# Substitutions in a minibinder for shikimate kinase

The target is shikimate kinase from Pontibacillus.

Target sequence: MMNIYLIGFMGSGKSSVGKELATSLGVSFIDTDSYIEEVTQKSIPAIFAEQGEDGFRSHESDALERLSTKEAVIATGGGIIEIPENKDIMTKNGIIVYLHTNFETISKRLQEDENRPLWNQDLDKRKALYERRLPLYRQFAHYVVETDDKEVETLIHELKEVIKSS

Starting binder sequence: RRRYKAEDLDEDLVDGLEKYLEKIYYKIINGEFDDFDSGFDDDDEEFFVELYRKLKKIKKEYSDEEYKKKRKELIKEFLDFLLLLFVG

All structures here are modeled, and every effect on binding is a prediction drawn from them rather than a measurement.

## Lysine in place of Asp37

For binding to the target, lysine in place of the binder's Asp37 is predicted to be beneficial. The original loop aspartate only grazes the target's Asp54, another acid. Lysine makes a backbone hydrogen bond to target Glu53 and rests against target Ile83, while the binder's Phe36 and Ser38 also engage Glu53. Reversing the charge plausibly helps the loop approach this acidic patch. The mutant becomes the running best.

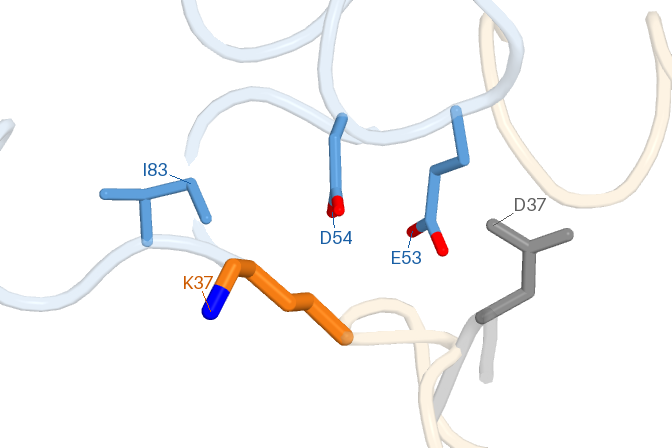
Lysine (orange) in place of Asp37 (gray), with target Glu53, Asp54 and Ile83 in blue and the old binder laid onto the new pose. Dashes in these pictures mark polar contacts in a single prediction; some don't hold up in repeat predictions, and the text doesn't count them.

## Isoleucine in place of Leu13, arginine of Asp35, glutamate of Leu84 and asparagine of Gly88

The computed effect of these four substitutions on affinity is beneficial. In the binder's third helix, Glu84 forms a salt bridge with target Arg126, where leucine lay against Arg126 and Leu129. At the C-terminus, Asn88 turns glycine's glancing contacts into packing against target Met10 and a main-chain hydrogen bond with Gly78.

Ile13 meets target Pro45 and Ala46 as leucine did, and position 35 has no lasting contact before or after. Positions 84 and 88 thus seem the likeliest contributors, though this mutant isolates neither. All four substitutions carry forward, even though the binder's Phe36 and Lys37 lose their contacts with target Glu53.

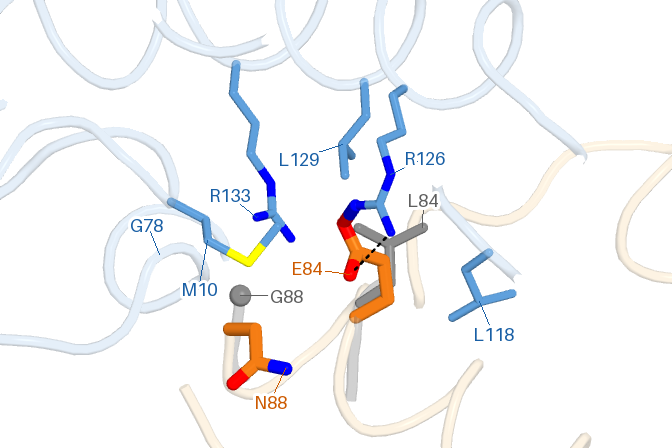
Glutamate in place of Leu84 and asparagine in place of Gly88, with target Met10, Gly78, Arg126 and Leu129.

## Lysine in place of Arg3

Lysine in place of Arg3 is expected to weaken binding. The binder's loop arginine lies against target Arg116 despite their like charges, whereas lysine only brushes target Glu114, Asn115 and Arg116. A salt bridge between binder Asp44 and target Lys125 also disappears. Flat guanidinium groups can stack, which may explain why keeping the charge is insufficient. Arg3 stays.

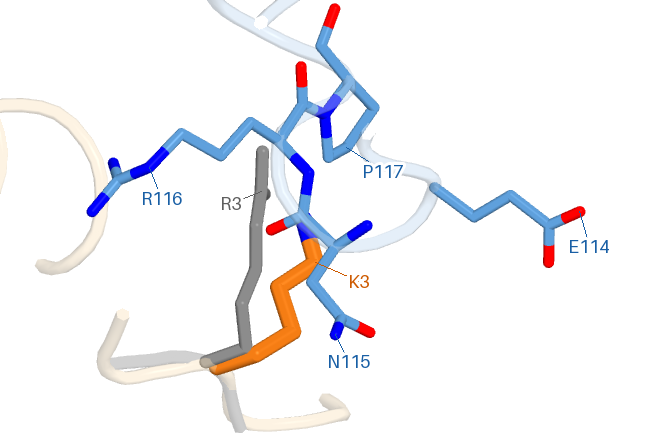
Lysine in place of Arg3, with target Glu114, Asn115, Arg116 and Pro117.

## Isoleucine in place of Leu17, serine of Tyr20, lysine of Leu79 and serine of Asp80

This set of substitutions greatly weakens predicted affinity for the target. In the running best, Leu17 covers target Phe48 and Ala49, Tyr20 sits against target Gly52 and hydrogen-bonds to the Glu53 backbone, and Leu79 meets target Pro45. Binder Asp80 has no regular partner on the target.

The mutant cannot be placed reliably, so its contacts are unknown. Removing an aromatic ring and bringing a charge to a nonpolar patch could both be costly, but the blame cannot be divided. None of the four is kept.

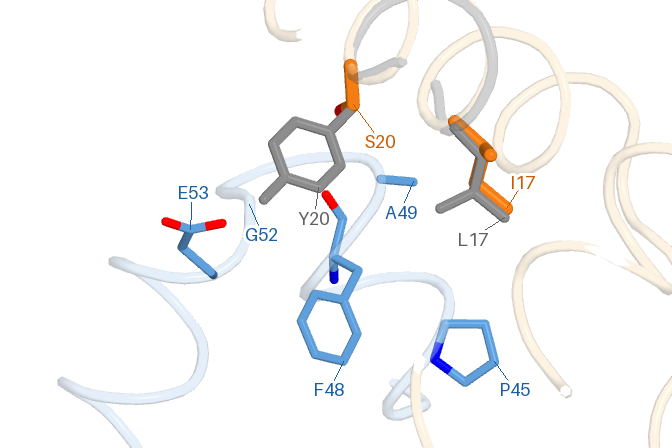
Serine in place of Tyr20 and isoleucine in place of Leu17, laid onto the earlier pose beside target Phe48, Ala49, Gly52 and Glu53.

## Valine in place of Asp80

With valine in place of Asp80, the binder ends up binding worse in the prediction. Neither residue touches the target consistently, so direct contacts do not explain the result. Elsewhere, binder Arg1, Arg2 and Ser38 lose contacts while Tyr4 and Phe81 gain them. An indirect effect through the third helix is possible, since β-branched valine is a poor helix former. The running best keeps Asp80.

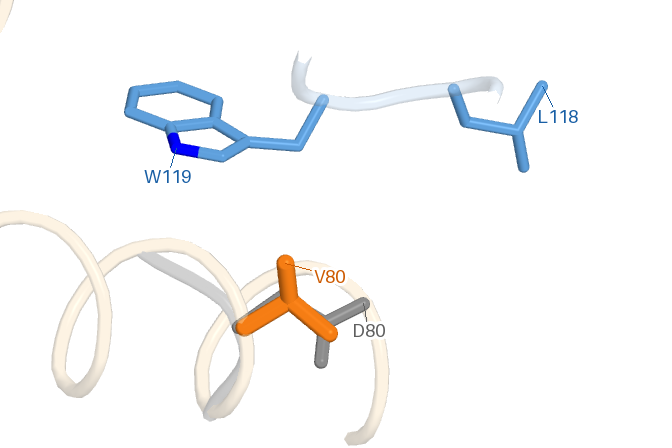
Valine in place of Asp80, with target Leu118 and Trp119.

## Tryptophan in place of Val87

For modeled binding to the target, tryptophan in place of Val87 is very harmful. Valine, at the end of the third helix, nestles against target Ile44, Phe48 and Phe56 and shares a main-chain hydrogen bond with Gly78. Tryptophan keeps most of this and adds a hydrogen bond to target Asp33, but gives up Phe48. The binder's neighboring Phe86 also parts from target Phe56. The indole is probably too bulky for this hydrophobic cluster, and Val87 stays.

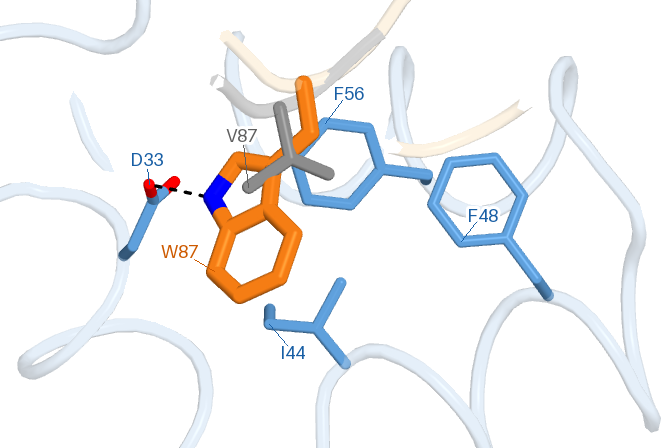
Tryptophan in place of Val87, with target Asp33, Ile44, Phe48 and Phe56.

## Phenylalanine in place of Leu83

No appreciable effect on affinity is expected from phenylalanine in place of Leu83. From the third helix, leucine just reaches target Ile44, while the ring spreads across Ile44, Pro45 and Phe48. The contacts do not explain why the added nonpolar packing brings no advantage. The running best is unchanged.

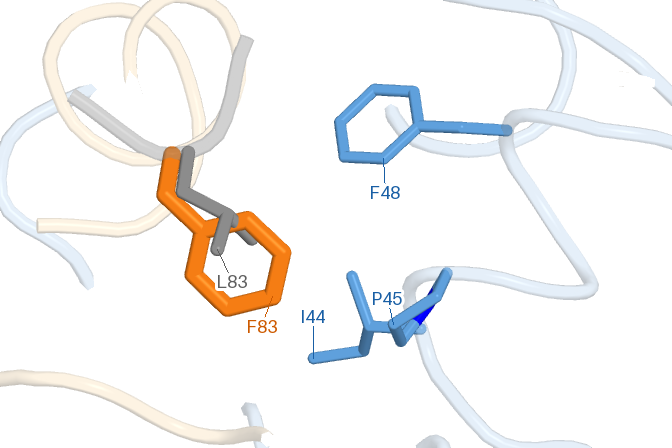
Phenylalanine in place of Leu83, with target Ile44, Pro45 and Phe48.

## Glutamine in place of Arg2

Glutamine in place of Arg2 is expected to weaken binding. Near the binder's N-terminus, arginine forms salt bridges with target Asp31 and Glu37, hydrogen-bonds to Ser34 and lies along Asp33 and Ile44. Neutral glutamine leaves this patch and contacts target Asn115 instead. The acidic surface appears to favor a long, positively charged side chain, and Arg2 is retained.

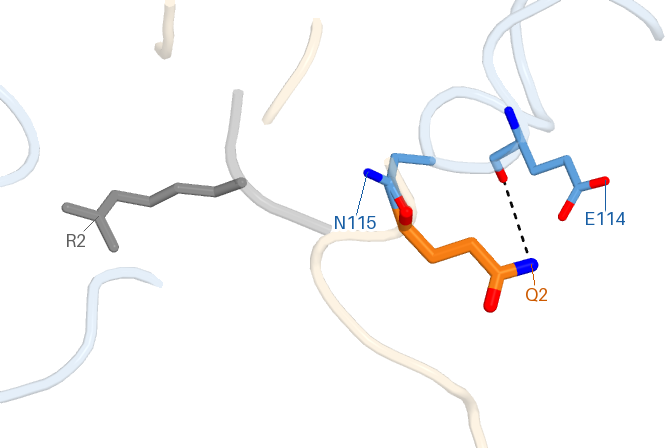
Glutamine in place of Arg2, with target Glu114 and Asn115 and the old binder laid onto the new pose.

## Serine in place of Arg1, aspartate of Ser38, glutamate of Lys54 and tyrosine of Leu83

Together, these substitutions leave predicted affinity for the target about as it is. Ser1 gives up arginine's packing against target Met10 but also removes a positive charge near target Arg116. Asp38 loses serine's hydrogen bond to target Glu53, Tyr83 gains packing against target Ile44 and Pro45, and binder position 54 stays out of contact.

Elsewhere, binder Val87 loses its bond to target Gly78, while Asn88 gains hydrogen bonds to target Lys14 and Ser15. Gains and losses may cancel, or each may be small. None of the substitutions carries forward.

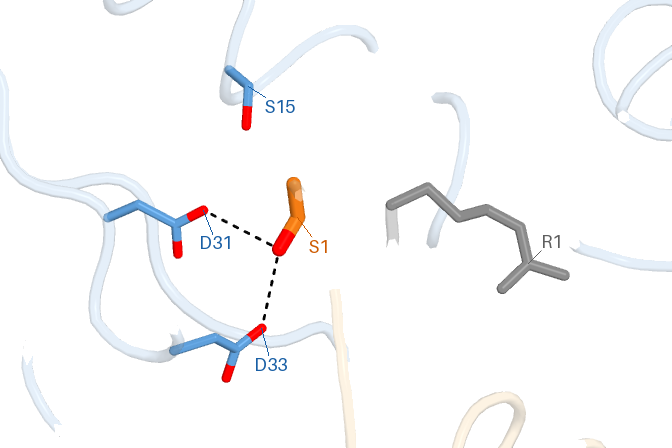
Serine in place of Arg1, with target Ser15, Asp31 and Asp33 and the old binder laid onto the new pose.

## Serine in place of Glu84

As for serine in place of Glu84, the binder ends up with weaker predicted binding. Serine touches target Trp119 but cannot replace the salt bridge to Arg126. Because this substitution comes alone, it supports the inference that glutamate's pairing with that arginine is useful. Glu84 stays.

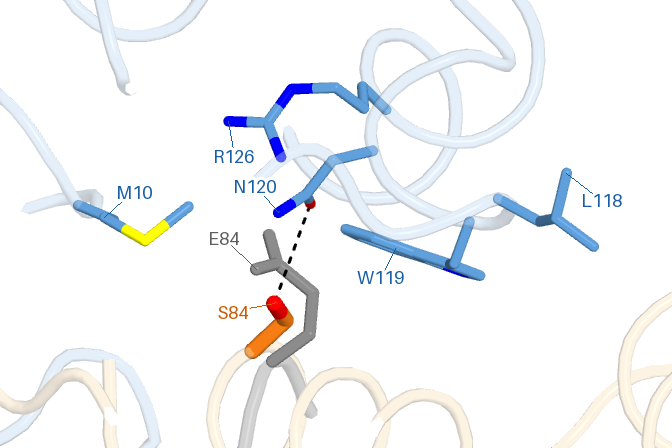
Serine in place of Glu84, with target Met10, Trp119 and Arg126.

## Histidine in place of Tyr20

For binding to the target, histidine in place of Tyr20 is computed to be beneficial. Both rings project from the first helix onto target Gly52. Tyrosine hydrogen-bonds to the backbone of target Glu53, whereas histidine both hydrogen-bonds to that residue and packs against it. The smaller polar ring may fit more closely here.

Contacts also shift farther away: binder Phe40 meets target Glu53, Phe47 meets target Trp119 and Glu77 meets target Pro117, although binder Ser38 loses its hydrogen bond. The mutant becomes the running best.

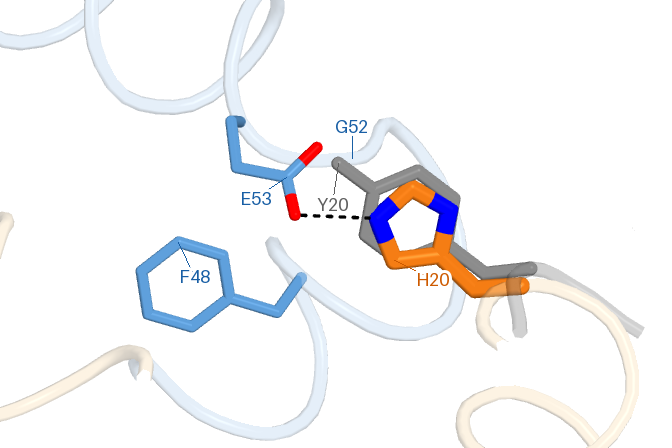
Histidine in place of Tyr20, with target Phe48, Gly52 and Glu53.

## Threonine in place of Asp44

The predicted effect of threonine in place of Asp44 on affinity is detrimental. Aspartate, in the second helix, forms a salt bridge with target Lys125, while threonine finds no stable partner. Losing that charge pair is the likely cost, and a new one between binder Lys37 and target Asp54 does not make up for it. Asp44 is kept.

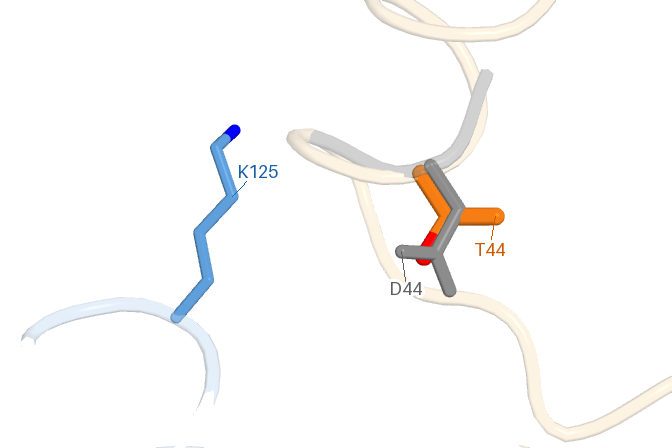
Threonine in place of Asp44, with target Lys125.

## Arginine in place of Leu79, aspartate of Glu84, arginine of Leu85 and valine of Phe86

These third-helix substitutions are expected to weaken binding greatly. Arg79 still meets target Pro45, and Asp84 preserves the salt bridge to target Arg126 while reaching Asn120. Arg85, however, brings positive charge close to target Lys125 and Arg126. Val86 still touches target Phe48, Glu53 and Phe56, but trades the ring's packing against Arg57 for a backbone hydrogen bond. Repulsion and lost aromatic surface are plausible causes, neither tested alone. The running best stands.

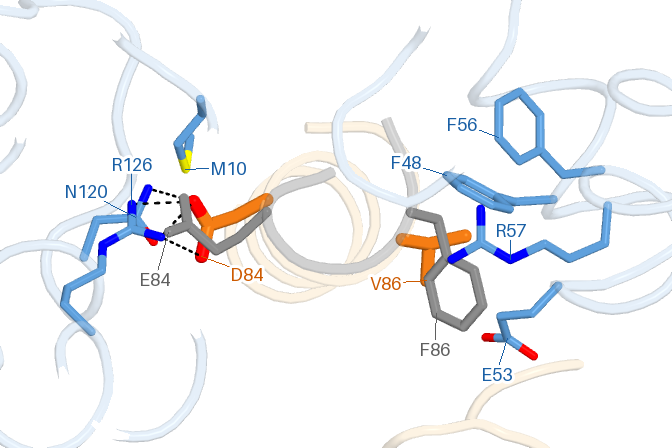
Valine in place of Phe86 and aspartate in place of Glu84, with target Phe48, Phe56, Arg57, Asn120 and Arg126.

## Isoleucine in place of Phe47, glutamine of Glu84, tryptophan of Leu85 and methionine of Asn88

This combination sharply weakens modeled affinity for the target. In the second helix, Ile47 touches target Lys125, whereas phenylalanine covered Leu118 and Trp119. Gln84 forfeits the salt bridge to target Arg126. Trp85 adds packing against target Leu129 and Arg132, and Met88 against target Arg116, both with their backbone hydrogen bonds intact. The extra packing apparently fails to offset the losses, though no single substitution can be blamed. All four are dropped.

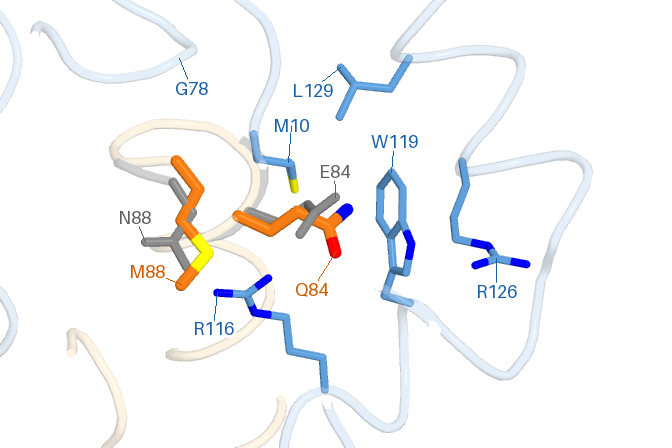
Methionine in place of Asn88 and glutamine in place of Glu84, with target Met10, Gly78, Arg116, Trp119 and Arg126.

## Isoleucine in place of Leu85

With isoleucine in place of Leu85, the binder is predicted to bind about as well as before. The backbone hydrogen bond to target Arg133 survives, as it does with arginine and tryptophan here. Isoleucine adds contact with target Leu129, perhaps balanced by contacts that binder Phe47 and Glu77 lose around target Pro117 and Leu118. Leu85 remains.

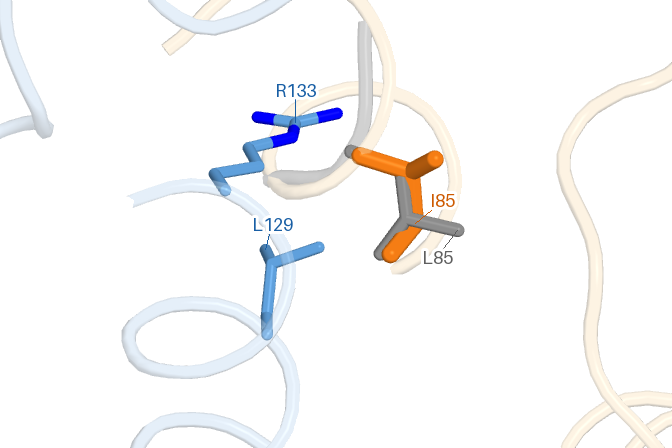
Isoleucine in place of Leu85, with target Leu129 and Arg133.

## Aspartate in place of Gly16, threonine of Ile24, tyrosine of Leu79 and glutamine of Glu84

For predicted binding to the target, these substitutions are very harmful. In the first helix, Asp16 skims target Ala49 as glycine did, and Thr24 loses a marginal contact with target Glu53. Tyr79 extends from target Pro45 to Phe48. Gln84 lies against target Arg126 without a salt bridge, and binder Arg2 loses its own bridge to target Glu37. The missing charge pairs may contribute, but the substitutions' separate effects are unknown. The mutant is set aside.

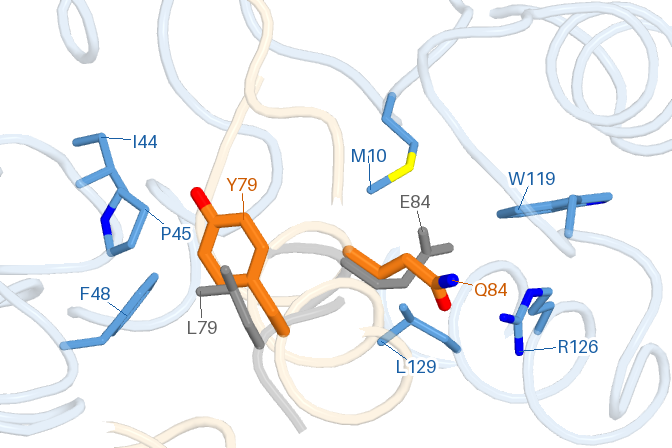
Glutamine in place of Glu84 and tyrosine in place of Leu79, with target Met10, Pro45, Phe48, Trp119 and Arg126.

## The resulting design

The best design overall is the His20 mutant, which also carries Ile13, Arg35, Lys37, Glu84 and Asn88. It is predicted to bind far better than the starting binder, and its interface is modeled with confidence.

Final binder sequence: RRRYKAEDLDEDIVDGLEKHLEKIYYKIINGEFDRFKSGFDDDDEEFFVELYRKLKKIKKEYSDEEYKKKRKELIKEFLDFLLELFVN

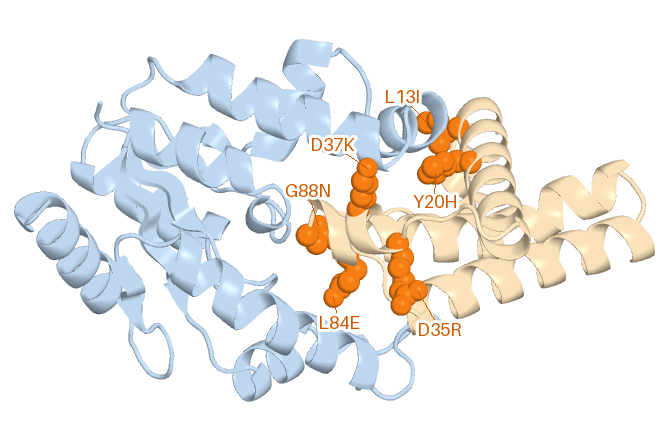
The final complex, with the target pale blue, the binder pale orange and side chains that differ from the start as orange spheres.

## What the target wants from a binder

The predictions favor a hydrophobic center that fits the target's surface from Ile44 to Phe56. Binder Ile13, Leu17, Leu79, Leu82, Phe86 and Val87 supply it, with compact valine strongly preferred to tryptophan at 87. Beside it, histidine at binder position 20 suits target Gly52 and Glu53, and lysine does better than aspartate at binder position 37. Backbone hydrogen bonds tie binder residues 85, 87 and 88 to target Arg133 and Gly78, while binder Phe47, Glu77 and Phe81 cover the target's loop from Pro117 to Trp119.

Around this center, the predictions mostly favor complementary charge: arginine at binder position 2 for target Asp31 and Glu37, aspartate at 44 for target Lys125, and glutamate at 84 for target Arg126. A neutral residue at any one of these positions weakens predicted binding. The binder's Arg3 and Asp80 also outperform their replacements, for less evident reasons.

The models argue against breaking those salt bridges or crowding position 87 and, less certainly, against a positive charge at 85 or a smaller side chain at 86. Added nonpolar contact alone, as at binder positions 83 and 85, brings no predicted gain.